Side-chain swaps in a nanobody against bacterial DNA polymerase subunit beta

A tryptophan, presenting its broad ring from a helix, is the most distinctive residue of the site examined here. The target is bacterial DNA polymerase subunit beta, possibly a single domain of it, and the binder is a 113-residue nanobody. All structures and outcomes are computed, and none has experimental support.

Target sequence: MSRTFRDLSEEEIKKYREALVKREKERKKAVERRFHKAWDLVRKMSKILHEKYHAKEVIVFGSMIDLSCFNEWSDIDIAIVGIPDDLYFKAVAEILSMSEDFDIDIVDVESCSESLKKVIMEKGIRI

Starting nanobody: QVQLVESGGGLVQPGRSLRLSCAASGYTNRIVIMAWYRQAPGKQRELVASIFTDGSPYYADSVKGRFTISRDNGKNTVYLQMNSLKPEDTAVYYCNVNFANYWGQGTQVTVSS

Structure prediction before any mutation:
């Protein structure tokens, strides 16, 4: 049953505003922690890809390049250049096994679309 | 070409402070993170602290509460304020951009009586 009219005091309005601000602040902190966790993970992935699998380049792209584009559902997007063909799928399998918290999208630059290659090479961050 | 120049190291007594700085030049790409690593003799290089462009820091547990990372985005410069130094902090300190596998010469920090 809805009210016939609604009286919201200045105190009630202030309380609602404060609750919304608090909830948004907590959400931003959680997103920041996730962003840091994602970057720590790609740091470890890059070490493996370069040292064990001989990648010439490892490139982060997508929402990870800017915290303002990153959210609770953001993936890890990495692109790889120069892993020998006989090692590529082994490298992908190892990298995919490193995370339970993130979906990982791995792109071989040499075989991706020209439009995606352009975005990766122009806006990606080499690690 | 990219250059990383660390400075501010030295020999200090336990409990004292040092401030490291590092200027990054030659970057044409976006800088998302600047960081400090350290490497003690016979050990692997380890992440000490990092800071994102929005000023959000991360600290290794071993330095949390004693070290403060900061950056000047206009100068592509990262700083490490190291307080309450311990002998265990003795290492060569390296700055880093975007966790890339590219390193300068580092700066030696020695904490000894």
């Amino acid at each position: 049953m809805s009210r016939t009219f609604r009286d919201l005091s200045e105190e009630e309005i202030k309380k609602y505003r404060e609750a919304l601000v608090k909830r948004e602040k907590e959400r931003k902190k959680a997103v920041e922690r996730r962003f840091h966790k994602a970057w720590d993970l790609v740091r470890k992935m890059s070490k493996i890809l370069h040292e064990k699998y001989h990648a010439k380049e490892v490139i982060v792209f997508g929402s990870m390049i800017d915290l303002s584009c990153f959210n609770e559902w953001s993936d890890i997007d990495i692109a790889i250049v120069g892993i020998p063909d006989d090692l590529y799928f082994k490298a992908v399998a190892e990298i995919l096994s490193m995370s339970e918290d993130f979906d990982i999208d791995i792109v071989d630059v040499e075989s991706c679309s020209e439009s995606l290659k352009k975005v990766i090479m122009e806006k990606g961050i080499r690690i | 070409q990219v250059q990383l120049v660390e400075s501010g190291g030295g020999l200090v007594q336990p409990g004292r402070s040092l401030r490291l700085s590092c200027a990054a030049s030659g970057y044409t790409n976006r800088i998302v993170i600047m960081a400090w690593y350290r490497q003690a003799p016979g050990k692997q290089r380890e992440l000490v602290a990092s800071i994102f462009t929005d000023g959000s820091p991360y600290y290794a547990d071993s330095v949390k509460g004693r070290f403060t990372i900061s950056r000047d985005n206009g100068k592509n410069t990262v700083y490490l304020q190291m307080n309450s130094l311990k002998p265990e902090d003795t290492a060569v300190y390296y700055c880093n951009v975007n966790f890339a596998n590219y390193w300068g010469q580092g700066t030696q920090v020695t904490v000894s009586s």

Residues are numbered sequentially along each chain, without an antibody scheme. The target's Trp39 shares its helix with Glu32, Phe35, His36 and Arg43, while Ile65, Asp66, Leu67 and Ile125 lie nearby. Each round makes one or more swaps in the best binder so far, called the parent sequence.

Round 1. With proline 57 to alanine applied, predicted binding is enhanced. This CDR2 proline only grazes the target's His36, and alanine makes no steady contact, but the binder's neighbouring Tyr58 gains a hydrogen bond to His36. Removing the proline ring may let the backbone settle more favourably. Ala57 enters the parent sequence.

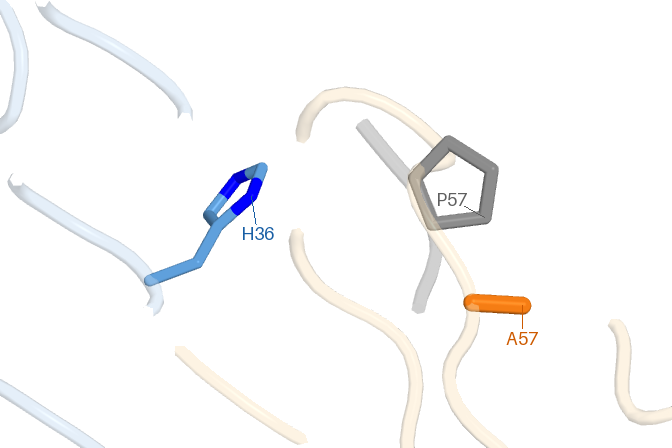
Proline 57 to alanine beside the target's His36, with the old side chain gray, the new one orange and target residues blue. Only one of the repeated predictions is pictured each time, with dashes for its possible hydrogen bonds; only those that persist from model to model count as bonds in the text.

Round 2. Together, asparagine 29 to tyrosine, phenylalanine 52 to aspartate and phenylalanine 99 to glutamine push predicted binding sharply downward. No reliable pose emerges. In the parent, Asn29 hydrogen-bonds to the backbone of the target's Gly124, and both phenylalanines rest on its Trp39. Replacing two aromatic rings with polar groups is plausibly costly, although the three effects cannot be separated.

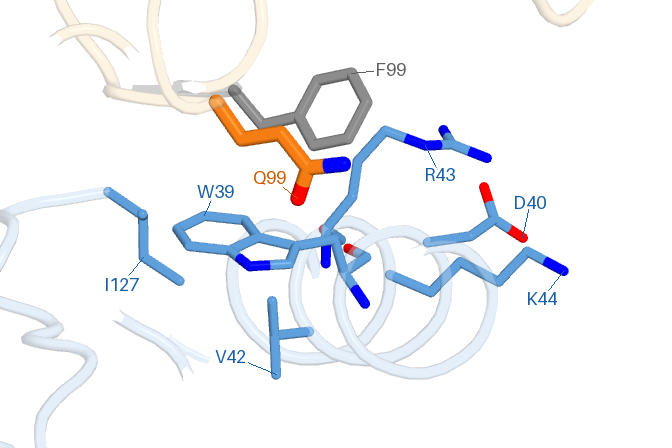
Phenylalanine 99 to glutamine, laid onto the parent's pose, near the target's Trp39, Arg43 and Ile127.

Round 3. Combining phenylalanine 52 to isoleucine, aspartate 54 to serine and tyrosine 58 to glutamate yields a binder predicted to grip more firmly than its parent. All three lie in CDR2. Ile52 keeps the target's Phe35 and His36, gives up Trp39 and reaches Glu32 and Leu67. Ser54 forgoes a hydrogen bond to His36 but forms one to Glu32, which aspartate faced with a like charge. Glu58 still lies against His36, without tyrosine's hydrogen bond. Relief of repulsion is an attractive explanation, but no swap is tested alone. All three are carried forward.

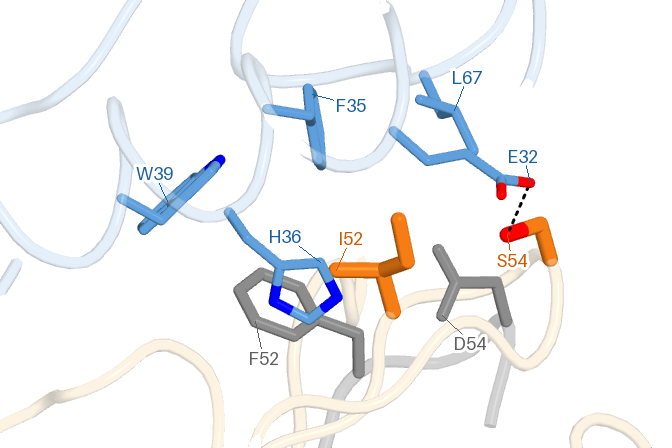
Phenylalanine 52 to isoleucine and aspartate 54 to serine, with the target's Glu32, Phe35, His36, Trp39 and Leu67.

Round 4. For valine 32 to aspartate, the computed verdict is a large loss. This CDR1 valine nestles among the target's Phe35, Trp39, Ile65 and Ile125. Aspartate keeps only Phe35 of these, lying instead by Leu67 and the like-charged Asp66. New hydrogen bonds, including one to the Leu67 backbone, do not compensate, probably because a charge suits this hydrophobic patch poorly.

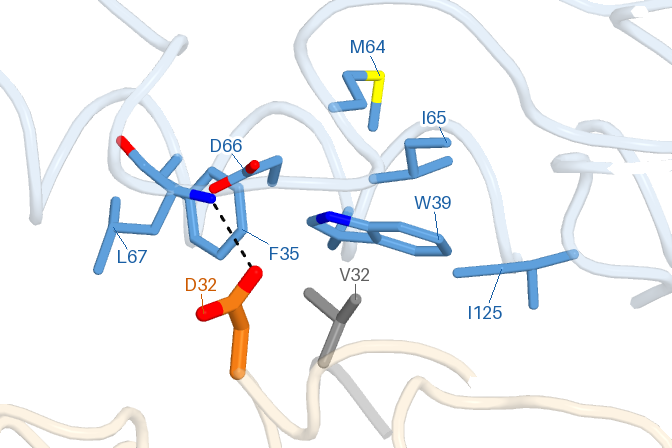
Valine 32 to aspartate among the target's Phe35, Trp39, Ile65, Asp66, Leu67 and Ile125.

Round 5. If the binder is given asparagine 98 to methionine, it is expected to bind much worse. Both side chains touch the target's Ile125 from CDR3, but the binder's Val32 now loses that residue, and its Arg30 stops packing against the target's Asp66. The longer methionine may displace CDR1, outweighing any benefit from a hydrophobic partner for isoleucine.

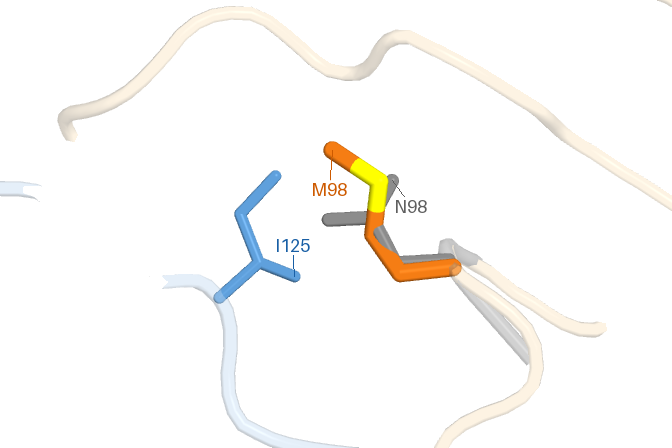
Asparagine 98 to methionine beside the target's Ile125.

Round 6. With glutamate 58 to asparagine applied, modelled binding is essentially maintained. Either side chain rests on the target's His36, so the negative charge appears dispensable. The parent sequence keeps Glu58.

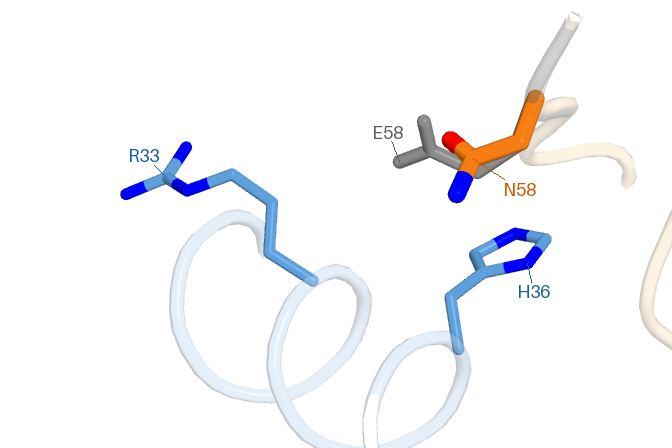
Glutamate 58 to asparagine near the target's Arg33 and His36.

Round 7. Swapping serine 54 to tyrosine drives predicted binding far downward. The hydrogen bond to the target's Glu32 disappears, and the ring merely brushes Leu67. The binder's Ser56 takes up hydrogen bonds to Glu32 but loses one to His36. A small hydroxyl side chain seems to fit where one carried on a long ring cannot.

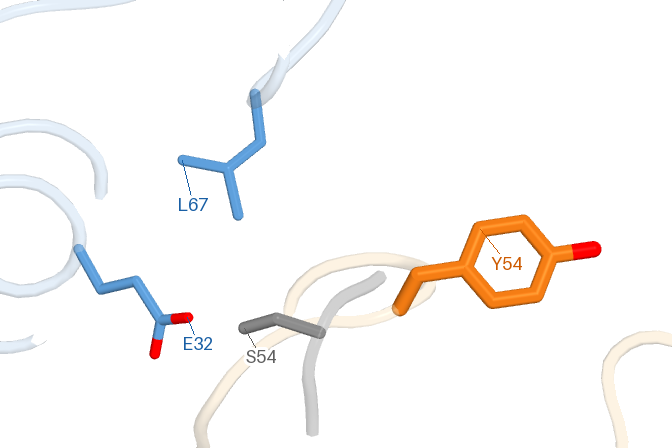
Serine 54 to tyrosine with the target's Glu32 and Leu67.

Round 8. Arginine 30 to tryptophan, isoleucine 51 to serine and phenylalanine 99 to glutamine yield a binder predicted to hold far less firmly. Trp30 exchanges CDR1's salt bridge with the target's Asp66 for a hydrogen bond to the Ile65 backbone. Position 51 remains marginal, and Gln99 still meets the target's Trp39 and Arg43, though without an aromatic face. The lost bridge and the lost ring are both plausible causes.

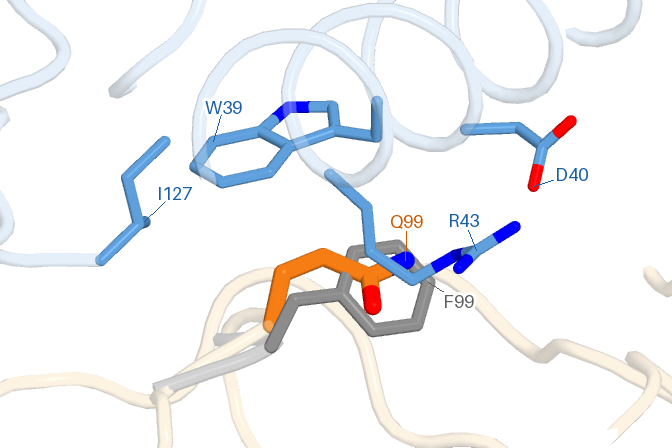
Phenylalanine 99 to glutamine with the target's Trp39, Asp40, Arg43 and Ile127.

Round 9. For isoleucine 33 to valine, the computed verdict is neutral. Both branched side chains lie against the target's Trp39 from CDR1, suggesting that isoleucine's extra carbon adds little. The parent sequence retains Ile33.

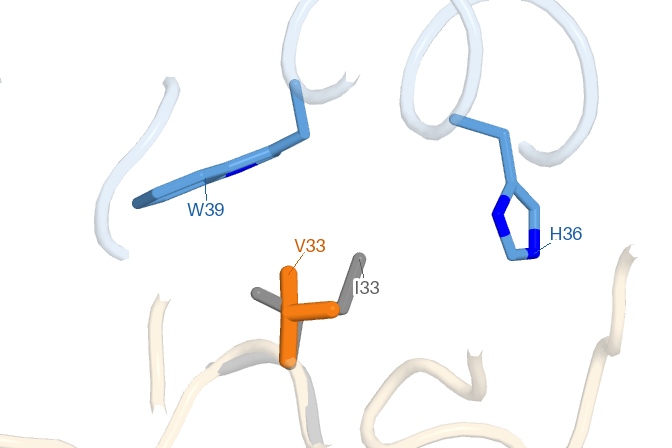
Isoleucine 33 to valine beside the target's His36 and Trp39.

Round 10. Given asparagine 98 to lysine, the binder is expected to bind much worse. Asparagine sits against the target's Ile125, whereas the variant has no dependable pose to inspect. Since uncharged methionine also fares badly, length or the loss of the amide may matter as much as charge.

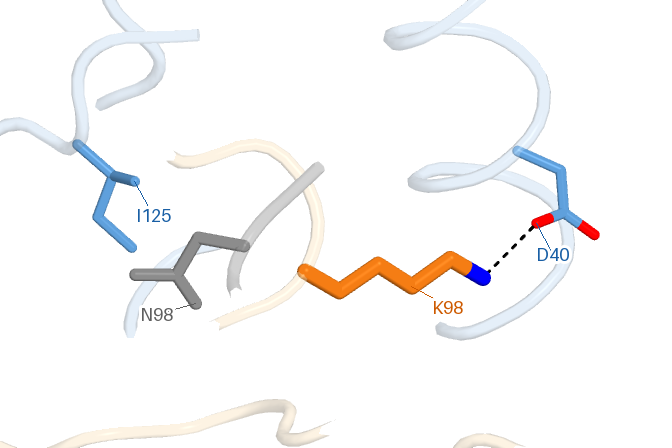
Asparagine 98 to lysine near the target's Asp40 and Ile125.

Round 11. With isoleucine 33 to tryptophan applied, predicted binding is greatly reduced. The complex cannot be modelled with confidence. Because valine is tolerated here, the likeliest reading is that the space against the target's Trp39 admits a compact side chain but not a second indole.

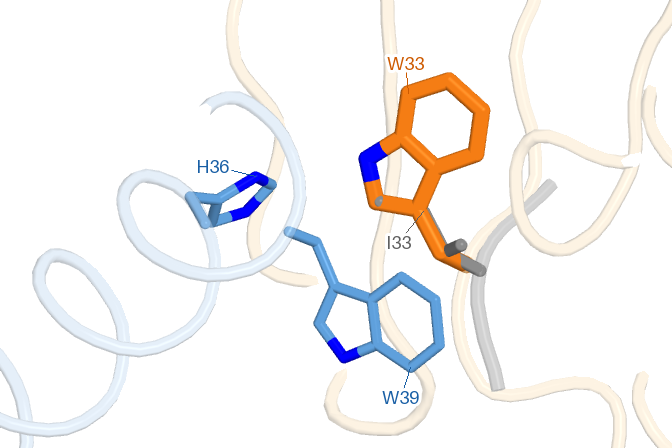
Isoleucine 33 to tryptophan beside the target's His36 and Trp39.

Round 12. Jointly, valine 32 to tyrosine, isoleucine 51 to serine and serine 54 to tryptophan push predicted binding downward. Tyr32 keeps all of valine's partners on the target, adding Leu67 and a hydrogen bond to the Ile65 backbone. Trp54 trades the Glu32 hydrogen bond for packing on Phe35 and Leu67, while position 51 stays peripheral. The binder's Arg30 loses its salt bridge. The added bulk may disrupt polar pairings, though no single swap can be blamed.

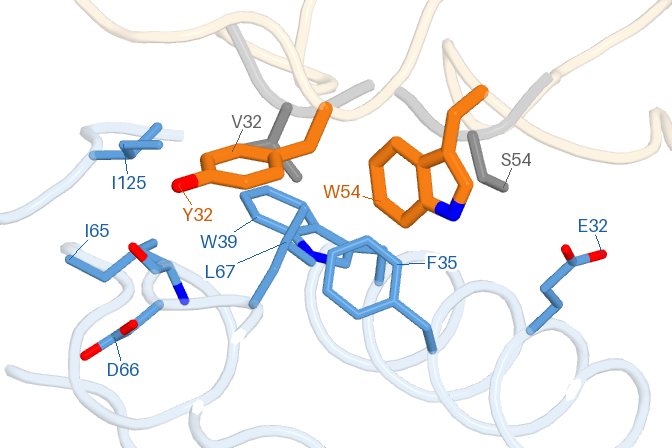
Valine 32 to tyrosine and serine 54 to tryptophan, with the target's Glu32, Phe35, Trp39, Ile65 and Leu67.

Round 13. Arginine 30 to lysine, serine 54 to arginine and alanine 100 to methionine yield a binder with a far weaker predicted grip. Lys30 preserves the salt bridge to the target's Asp66, and Met100 in CDR3, like alanine, scarcely reaches the target. Arg54 fails to pair with the target's Glu32 despite its opposite charge. That lost hydrogen bond echoes round 7, but it is not isolated here.

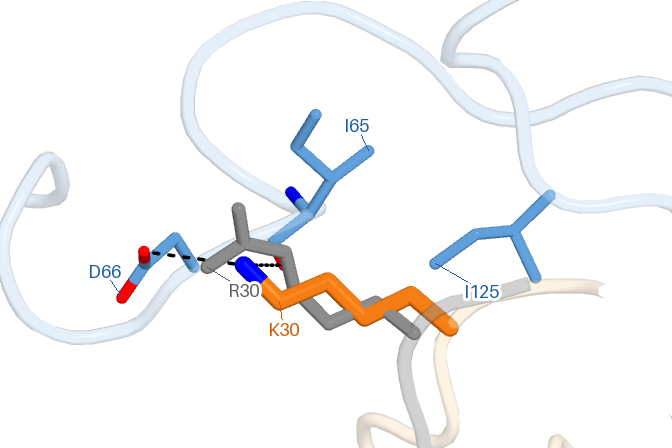
Arginine 30 to lysine with the target's Ile65, Asp66 and Ile125.

Round 14. For arginine 30 to asparagine, serine 54 to aspartate and alanine 100 to serine, the computed verdict is a large loss. Asn30 bonds to the backbone of the target's Ile65 but cannot bridge to Asp66, and Asp54 again places a negative charge beside the target's Glu32. Ser100 makes almost no contact. The two electrostatic changes may both contribute.

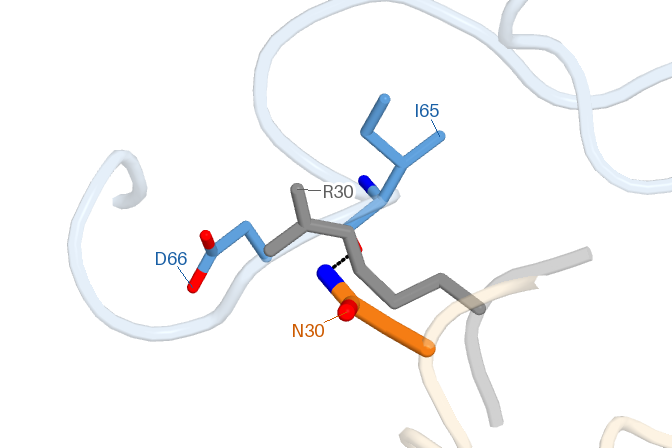
Arginine 30 to asparagine beside the target's Ile65 and Asp66.

Round 15. If the binder receives serine 56 to aspartate, it is expected to bind about as well. This CDR2 position keeps its hydrogen bonds to the target's His36 and now touches the target's Arg33, whose positive charge may offset the like-charged Glu32 nearby. Ser56 stays in the parent sequence.

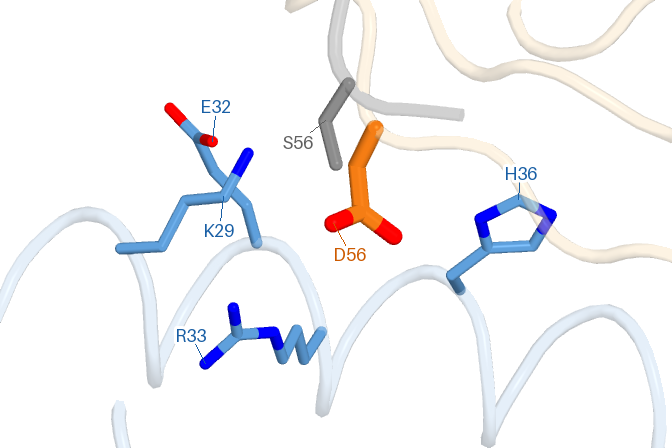
Serine 56 to aspartate among the target's Lys29, Glu32, Arg33 and His36.

Round 16. With serine 50 to glycine, asparagine 98 to histidine and phenylalanine 99 to leucine applied, predicted binding is greatly reduced. No trustworthy pose results. Ser50 in CDR2 hardly touches the target, whereas the two CDR3 residues cover its Ile125, Trp39 and Arg43. Earlier rounds cast suspicion on position 98, without excluding the other swaps.

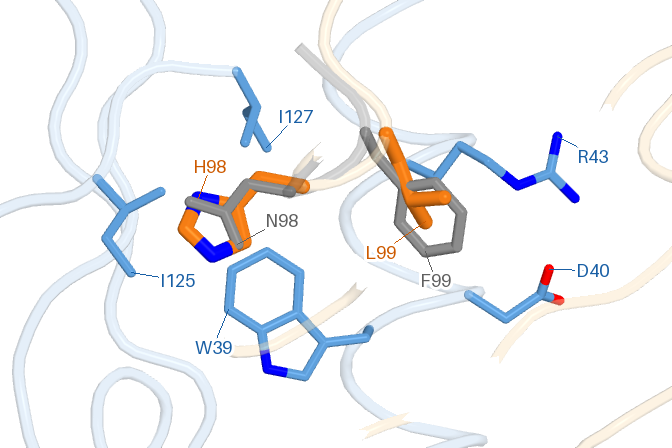
Phenylalanine 99 to leucine and asparagine 98 to histidine, laid onto the parent's pose, near the target's Trp39, Arg43 and Ile125.

Round 17. Threonine 53 to tyrosine, serine 54 to methionine and asparagine 98 to isoleucine send predicted binding steeply downward. The binder's placement is uncertain. Thr53 in CDR2 only skims the target's Leu67, but the other swaps remove the hydroxyl that bonds to Glu32 and the amide beside Ile125. Both of those positions have already proved sensitive on their own.

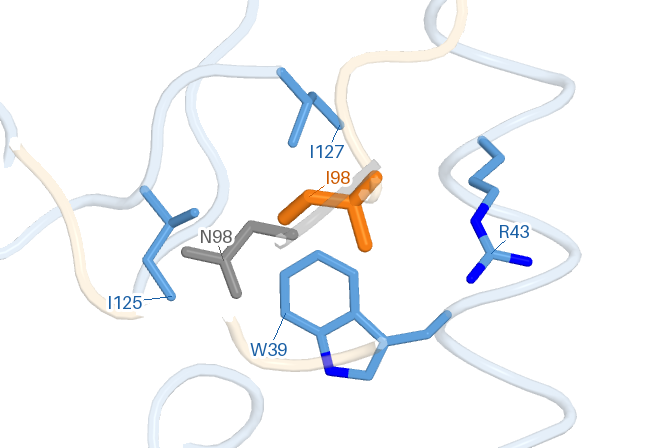
Asparagine 98 to isoleucine with the target's Trp39, Arg43, Ile125 and Ile127.

Round 18. Serine 56 to tyrosine yields a binder predicted to grip about as firmly as its parent. Tyrosine gives up the hydrogen bonds to the target's His36 but spreads across its Glu32, Arg33 and His36, while the binder's Ser50 gains a bond to His36. These changes apparently balance, and the swap is not adopted.

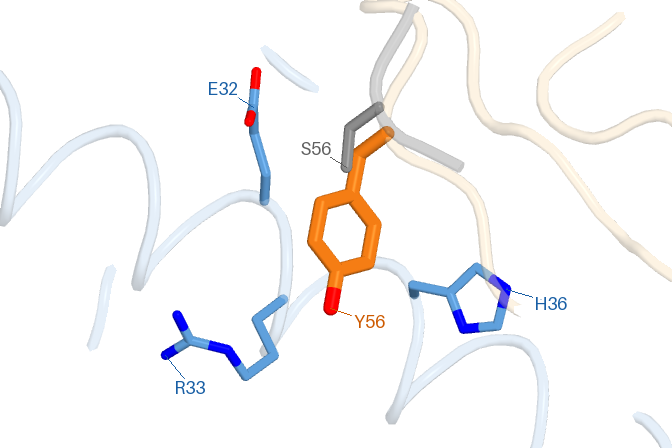
Serine 56 to tyrosine against the target's Glu32, Arg33 and His36.

Round 19. For isoleucine 52 to histidine, serine 54 to asparagine and serine 56 to glutamine, the computed verdict is a large loss. No credible pose is found. The swaps alter CDR2's packing on the target's Phe35 and Leu67 along with its hydrogen bonds to Glu32 and His36. Since position 56 accepts quite different residues, the other two are likelier causes.

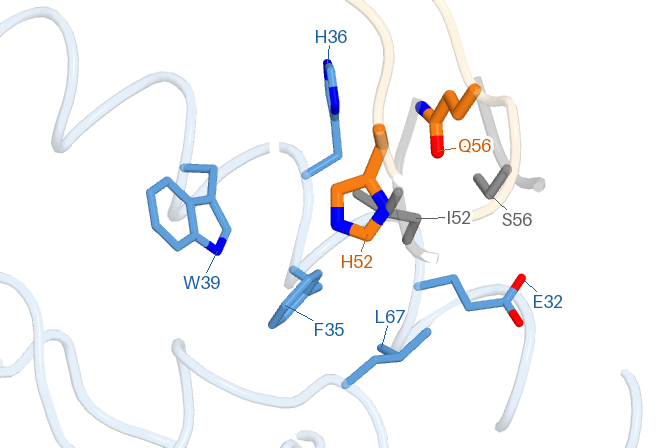
Isoleucine 52 to histidine and serine 56 to glutamine, with the target's Glu32, Phe35, His36, Trp39 and Leu67.

The best design overall is that of round 3, carrying Ile52, Ser54, Ala57 and Glu58. Its interface is modelled with confidence, and its predicted binding is far better than the starting nanobody's.

Final sequence: QVQLVESGGGLVQPGRSLRLSCAASGYTNRIVIMAWYRQAPGKQRELVASIITSGSAEYADSVKGRFTISRDNGKNTVYLQMNSLKPEDTAVYYCNVNFANYWGQGTQVTVSS

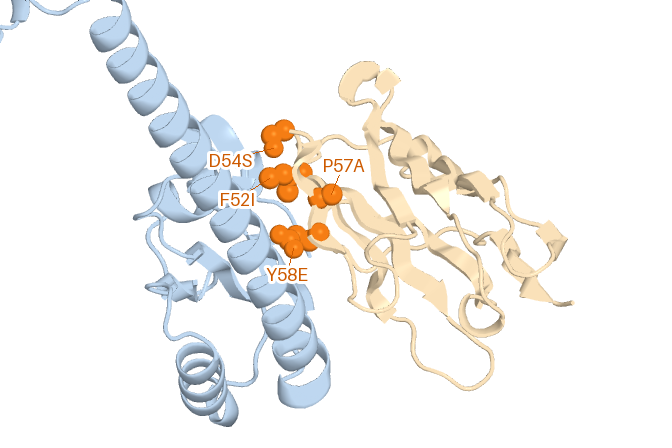
The final complex, with the target pale blue, the binder pale orange and side chains that differ from the start as orange spheres.

Against this target, the predictions favor compact hydrophobic residues around Trp39 and Phe35: valine at binder position 32 and isoleucine or valine at 33. They also favor two small polar binder residues, Ser54 to hydrogen-bond with the target's Glu32 and Asn98 beside its Ile125. The binder's Ile52 against Phe35 and Leu67, its Phe99 against Trp39 and Arg43, and its Arg30 bridging to Asp66 complete the interface. These three are worth keeping, although the evidence comes only from combined swaps. Binder positions 56 and 58, facing the target's His36, allow more variety, and alanine is preferred to proline between them.

The predictions disfavor a negative charge at binder position 32, and probably at 54, as well as large rings at 33 or 54 and long side chains at 98. At this site they favor a close fit with well-placed polar groups over added bulk.